# Nanobody substitutions against a Deinococcus hydrolase

Our target is the oxidized purine nucleoside triphosphate hydrolase from Deinococcus.

Target sequence: MREVVLCFPVRGHEVLLGHKKTGFGKGNTVGLGGGIEPGETPEQAAIRELHEESGLVGLPESLTHLGQVTFLFPTRENWDMRVQLFVLGAWKGEPVETTEIRPEWFPLDRIPFDRMWDDSKHWLPRVLVGEALDVLATYQEDLSKVDIQVIPRGLPSGS

Starting nanobody, numbered sequentially along the chain: EVQLVESGGGLVQPGGSLRLSCAASGRSVSDFTMGWYRQAPGKGRELVAGISRLLDFRGYADSVKGRFTISRDNAKNTLYLQMNSLRPEDTAVYYCAFSDNYVVFLGPGLYDYWGQGTLVTVSS

Co-folded model of the target and the binder:
Amino acid sequence: MREVVLCFPVRGHEVLLGHKKTGFGKGNTVGLGGGIEPGETPEQAAIRELHEESGLVGLPESLTHLGQVTFLFPTRENWDMRVQLFVLGAWKGEPVETTEIRPEWFPLDRIPFDRMWDDSKHWLPRVLVGEALDVLATYQEDLSKVDIQVIPRGLPSGS
Amino acid sequence: EVQLVESGGGLVQPGGSLRLSCAASGRSVSDFTMGWYRQAPGKGRELVAGISRLLDFRGYADSVKGRFTISRDNAKNTLYLQMNSLRPEDTAVYYCAFSDNYVVFLGPGLYDYWGQGTLVTVSS
């Protein structure tokens, strides 16, 4: 199973997301992130991927781990992944567009779920208010249908 | 100007209960994400419980879960912390904190308004 992170910078009433221009999930709005590299902690991966995809230099002390989403694709070989979820409170710099992703700020109450993977509406708003969750999302072949289970964990540990 | 005033601290025996109050003035408590922080001697501030402005999510630190209850009374413009089954390790100065932010967990630096604190001592 591939190990992945997503990082969600939050300021005031807004979250930074990205329009995916290439690769897996092209055309969707997604969180900023990617694979965890050998020897890397999930926190290190979140900060590195945020910088690569947006130019932002996240302050590690402002990361909060808010659980995970396990994605299962029974009809797609090697697509399964476990995603660690982080909210980020502080950073240096301004978001910049790359060839792979265009970062964009969205109000927390106007997240563009119609342009996101169908699982996102079931967990993202809760994570963005600080609720830790364990999520299982099982996608069907056409990818427009998802079975989702959400297990609340409350506030994150070690805050 | 928003001002927060805590009350309800004191000396209590282990197993006892206290109710902390945080009276707000200037703006409605319903406009804020709110939290109770505590600081024991020689320690940093830790979030004990929080209420999110959005979705009315209420969360508790593992160390107090099942013993403490956060609540608010909009008519009295007051935030509460009911503390039951108190233990010596709950001894701390307790602070209420309010933020215009929607997120309960972004650390104490992102809370805009703080009370002066109320001391809770749990000792036999």

Every structure and outcome you meet here is a computed prediction, and none has been measured in an experiment.

## 1. L110->F

We begin in the nanobody's CDR3 with L110->F, and predicted affinity rises sharply. The starting design cannot be placed reliably on the target, whereas this mutant can. Yet the new phenylalanine only grazes target G89, which hardly explains so large a gain. Perhaps the bigger, flatter side chain helps organize the loop. This mutant becomes the parent, the design we build on.

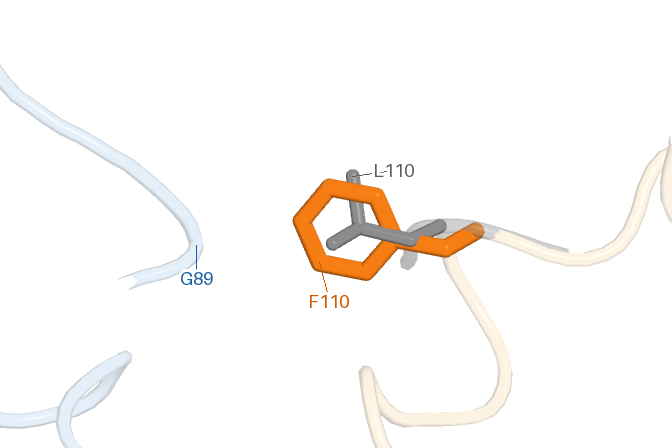
L110->F beside target G89, with the old side chain in gray, the new one in orange and the target in blue. In every panel, a dashed line is a polar contact in that particular model; some don't hold up in repeat predictions, and the text doesn't count them.

## 2. V104->T

Staying in CDR3, we try V104->T, which is predicted to destabilize the complex severely. In the parent, V104 makes a backbone-to-backbone hydrogen bond with target V129; the mutant has no dependable binding mode. Threonine has the same backbone and nearly the same shape, so that bond alone cannot explain the loss. More likely, a hydroxyl is unwelcome where a methyl group sat. We keep valine.

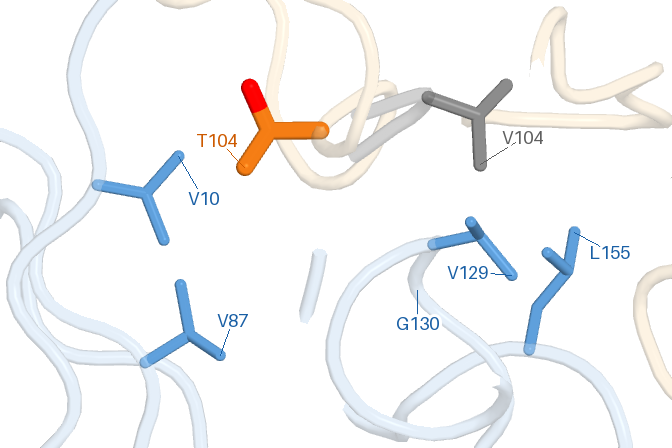
V104->T with target V10, V87, V129, G130 and L155.

## 3. G59->A

Now to CDR2, where G59->A gives a far poorer predicted binder. The parent's glycine just brushes target L155, and with alanine the nanobody's placement becomes uncertain. Why would one methyl group matter so much? There may be no room for it, or the backbone may need glycine's flexibility. The parent stands.

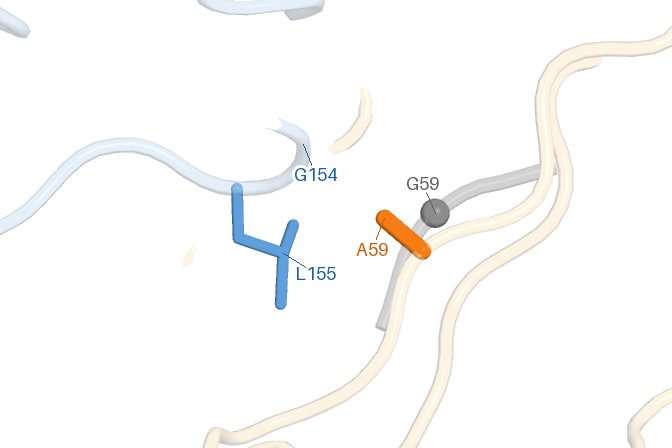
G59->A next to target G154 and L155.

## 4. F57->V

Two residues away, we make F57->V, and predicted affinity falls steeply. Consider what the phenylalanine does in the parent: it lies against target V129, G130, E131, G154 and L155, bridging two stretches of chain. Glycines leave backbone exposed, and a flat ring can rest on such a surface. Valine probably cannot span it, and no clear pose emerges. F57 stays.

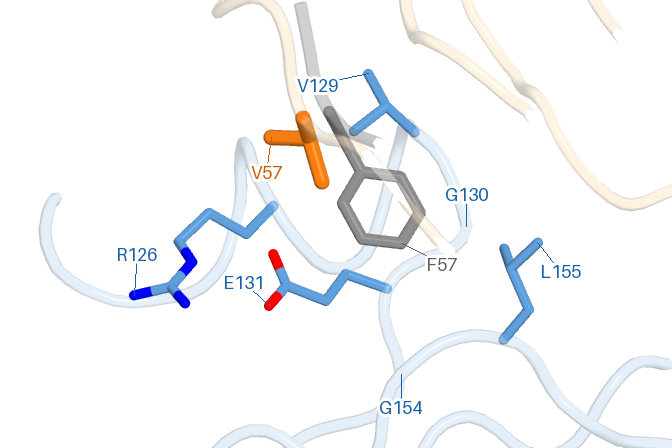
F57->V among target R126, V129, G130, E131, G154 and L155.

## 5. L106->V

Back in CDR3, L106->V is predicted to be advantageous. The leucine only skims target G89, while the shorter valine settles against target P156, a good nonpolar partner.

Notice that its neighbors adjust too. Binder V103 gains contact with target V129, and binder F105 leaves target T64 and P156 for G89. The benefit may therefore come from reseating this part of the loop as much as from the valine's own contact. Our new parent carries V106 and F110.

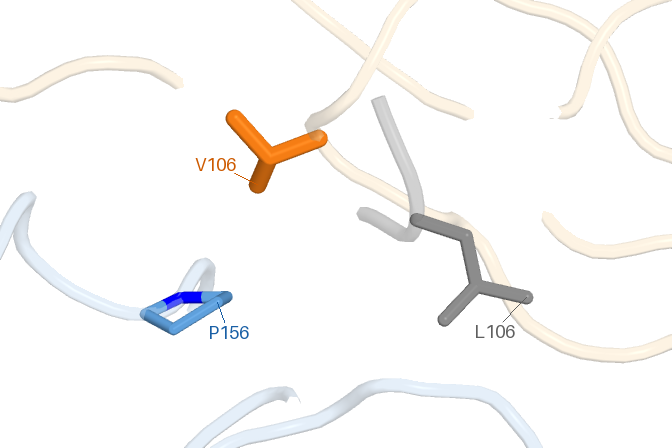
L106->V near target P156, with the old binder laid onto the new pose.

## 6. L54->S

With L54->S, in CDR2, we get a much poorer predicted binder. The leucine makes only glancing contact with target L108 and V129, but the serine mutant finds no convincing position on the target. Both partners are hydrophobic, so a small polar residue plausibly covers them badly, though leucine may also support its own loop. We retain it.

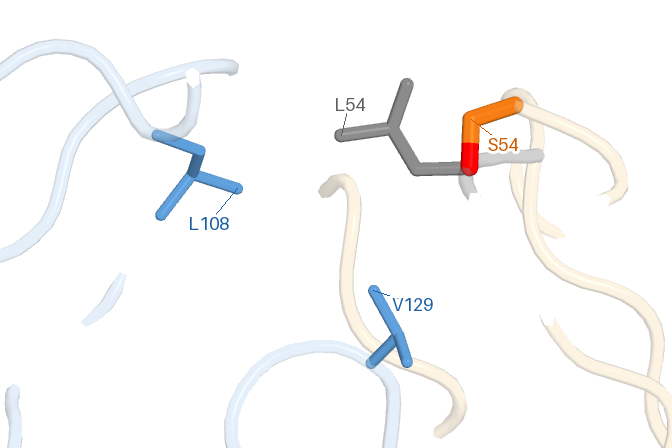
L54->S alongside target L108 and V129.

## 7. F105->K

The CDR3 substitution F105->K is predicted to be highly damaging. In the parent, the ring rests on target V87 and G89; with lysine, the arrangement of the complex is unresolved. Neither target residue offers a countercharge, so we are probably giving up nonpolar packing and paying to shield a charge from water. The parent is unchanged.

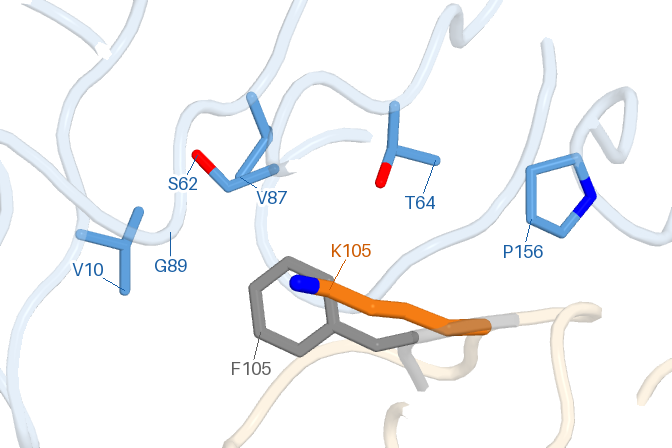
F105->K with target V10, S62, T64, V87, G89 and P156.

## 8. L55->M and F105->Y

This mutant combines L55->M in CDR2 with F105->Y in CDR3, and predicted affinity falls a long way. Leucine 55 meets target P125 and V129, but methionine keeps only P125. At binder position 105, close packing against target V87 and G89 gives way to light touches on V10, T64, V87 and G89. The whole pose shifts as well.

Both substitutions look conservative, yet a more flexible chain or an added hydroxyl could disturb a snug fit. We cannot separate their effects, and neither goes forward.

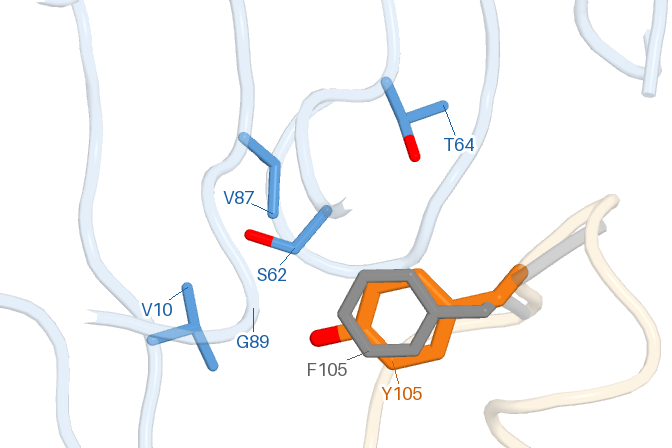
F105->Y among target V10, S62, T64, V87 and G89.

## 9. F57->S and Y102->F

Here we pair F57->S in CDR2 with Y102->F in CDR3. Together they are predicted to destabilize the complex greatly. In the parent, F57 covers the target patch around G130 and G154, while Y102 leans on target H13 and L108. The mutant has no trustworthy pose. Given mutant 4, you might suspect the lost ring at 57, but this pair cannot tell us whether the tyrosine's hydroxyl matters. We discard both.

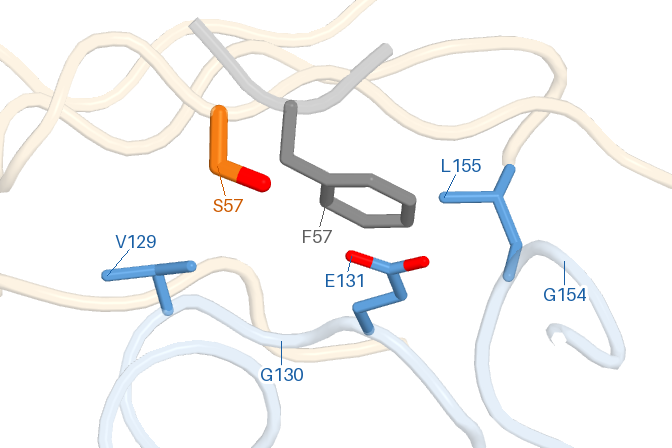
F57->S with target V129, G130, E131, G154 and L155.

## 10. Y102->V

What about changing that CDR3 tyrosine alone? Y102->V makes a far poorer predicted binder. The parent's packing against target H13 and L108 is replaced by no well-defined interface at all. An aromatic ring suits both histidine and leucine as a partner, and valine is presumably too short to stand in for it. Tyrosine remains.

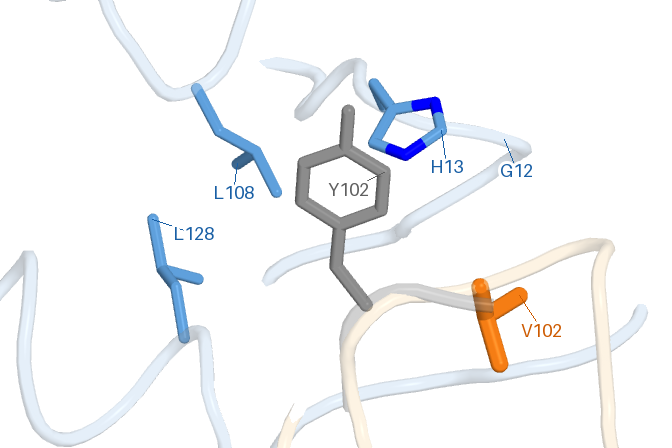
Y102->V near target G12, H13, L108 and L128.

## 11. F57->I

We return to CDR2 for F57->I, which is predicted to be very damaging. Isoleucine is larger than valine and strongly hydrophobic, yet this mutant also lacks a reliable pose. Hydrophobicity alone thus seems insufficient: reaching from target V129 across to L155 appears to take the ring's breadth and flatness. We stay with the parent.

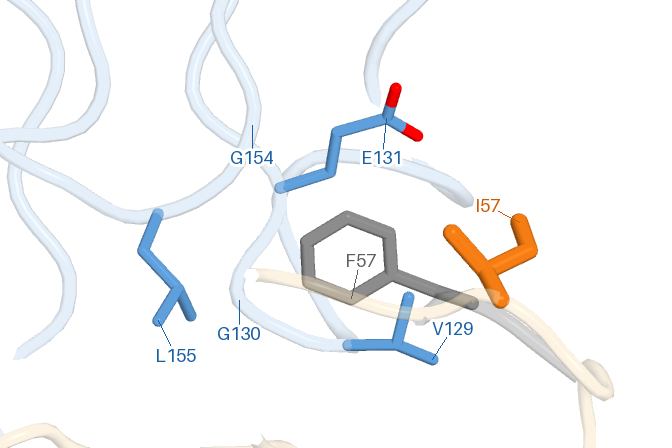
F57->I laid onto the parent's pose, with target V129, G130, E131, G154 and L155.

## 12. F57->G

With F57->G, predicted affinity again falls heavily. Glycine leaves no side chain to cover the target surface around G130 and G154, and it may loosen CDR2 besides. The nanobody's position is left in doubt. If valine and isoleucine suffered only because their branches clash, removing the side chain should relieve that, so the ring itself probably contributes. Phenylalanine stays in place.

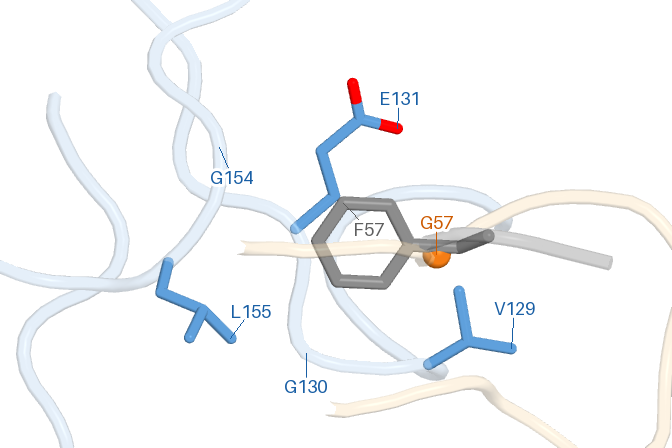
F57->G superimposed on the parent's pose beside target V129, G130, E131, G154 and L155.

## 13. G59->I

Also in CDR2, G59->I is predicted to destabilize the complex strongly. You could imagine isoleucine turning glycine's faint contact with target L155 into real hydrophobic packing, but no settled pose appears. Small and large side chains have now fared alike here, which fits either a tight space or a backbone that needs glycine. We keep G59.

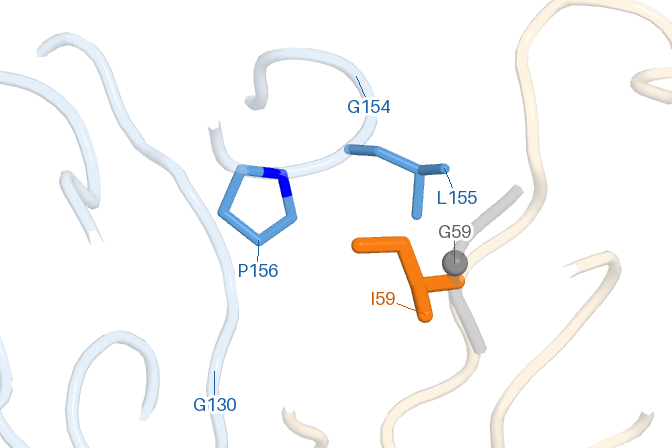
G59->I with target G130, G154, L155 and P156.

## 14. S52->Y and F57->R

Two CDR2 substitutions, S52->Y and F57->R, yield a much poorer predicted binder. In the parent, both positions press on target V129, and F57 extends to target E131 and L155. Arginine could in principle pair with that glutamate, but there is no credible pose to support the idea. The tyrosine may crowd the site, or losing the phenylalanine may be enough by itself. Neither substitution is kept.

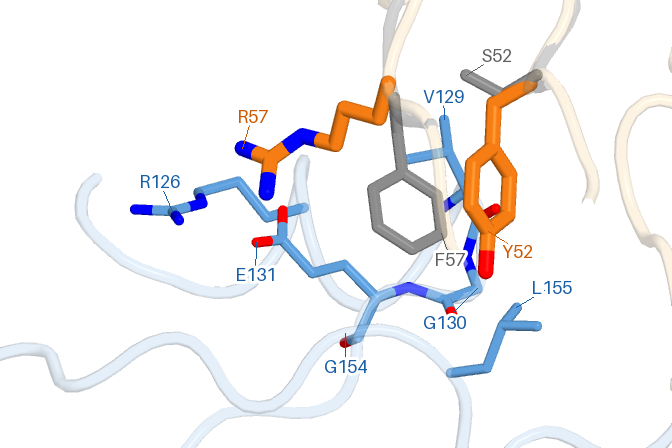
S52->Y and F57->R laid onto the parent's pose, with target R126, V129, G130, E131, G154 and L155.

## 15. G107->N and G109->S

In CDR3, we combine G107->N with G109->S, and the pair is predicted to stabilize the complex. Neither glycine has a persistent contact with the target. Afterward, N107 lightly touches target E61, and S109 still has no lasting partner. These contacts explain little. Replacing two glycines may restrain the loop and lower the cost of ordering it, though we cannot credit either substitution alone. Both are carried forward.

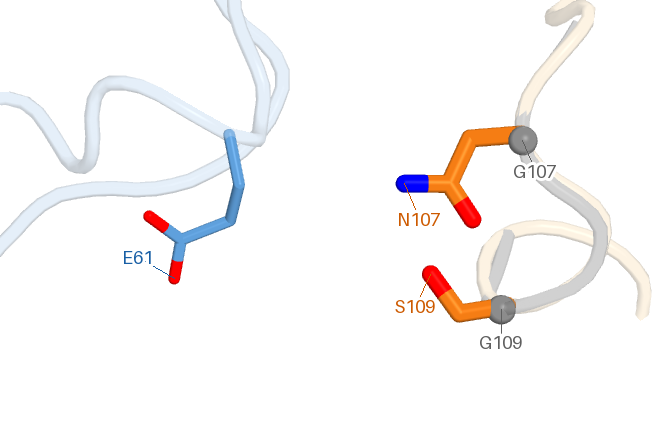
G107->N and G109->S with target E61.

## The resulting design

Mutant 15 is our best design overall. It carries L106->V, G107->N, G109->S and L110->F, all in CDR3, and is a far better predicted binder than the starting nanobody, with a confidently modelled interface.

Final sequence: EVQLVESGGGLVQPGGSLRLSCAASGRSVSDFTMGWYRQAPGKGRELVAGISRLLDFRGYADSVKGRFTISRDNAKNTLYLQMNSLRPEDTAVYYCAFSDNYVVFVNPSFYDYWGQGTLVTVSS

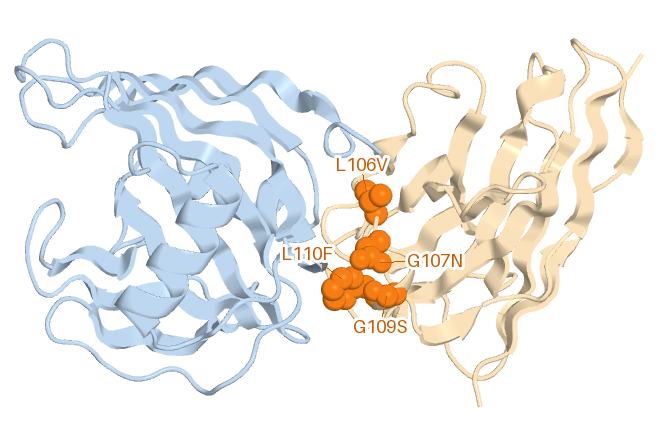
The final complex, with the target in pale blue, the binder in pale orange and the side chains that differ from the start as orange spheres.

## What this target wants

So what should you take away? The predictions favor a largely hydrophobic interface centered on target V129. Binder S52, L54, L55, F57 and V103 gather around that residue, and binder V104 hydrogen-bonds to its backbone. In CDR2, the preference is for a broad aromatic ring at 57, leucines at 54 and 55, and glycine at 59. Framework L47 adds packing against target L155.

In CDR3, the predictions favor aromatic side chains at three places: Y102 against target G12, H13 and L108; F105 against target V87 and G89; and F110, which now rests on target S62 and G89. Compact valines suit binder positions 104 and 106, the latter meeting target P156. Asparagine 107 and serine 109 are favored as a pair, where the loop has little contact with the target.

To preserve predicted affinity, avoid trading the rings at 57 and 102 for smaller side chains, adding a side chain at 59, or bringing polarity or charge to 54, 104 and 105. And treat light contacts with care, since positions that scarcely meet this target can still change the prediction greatly.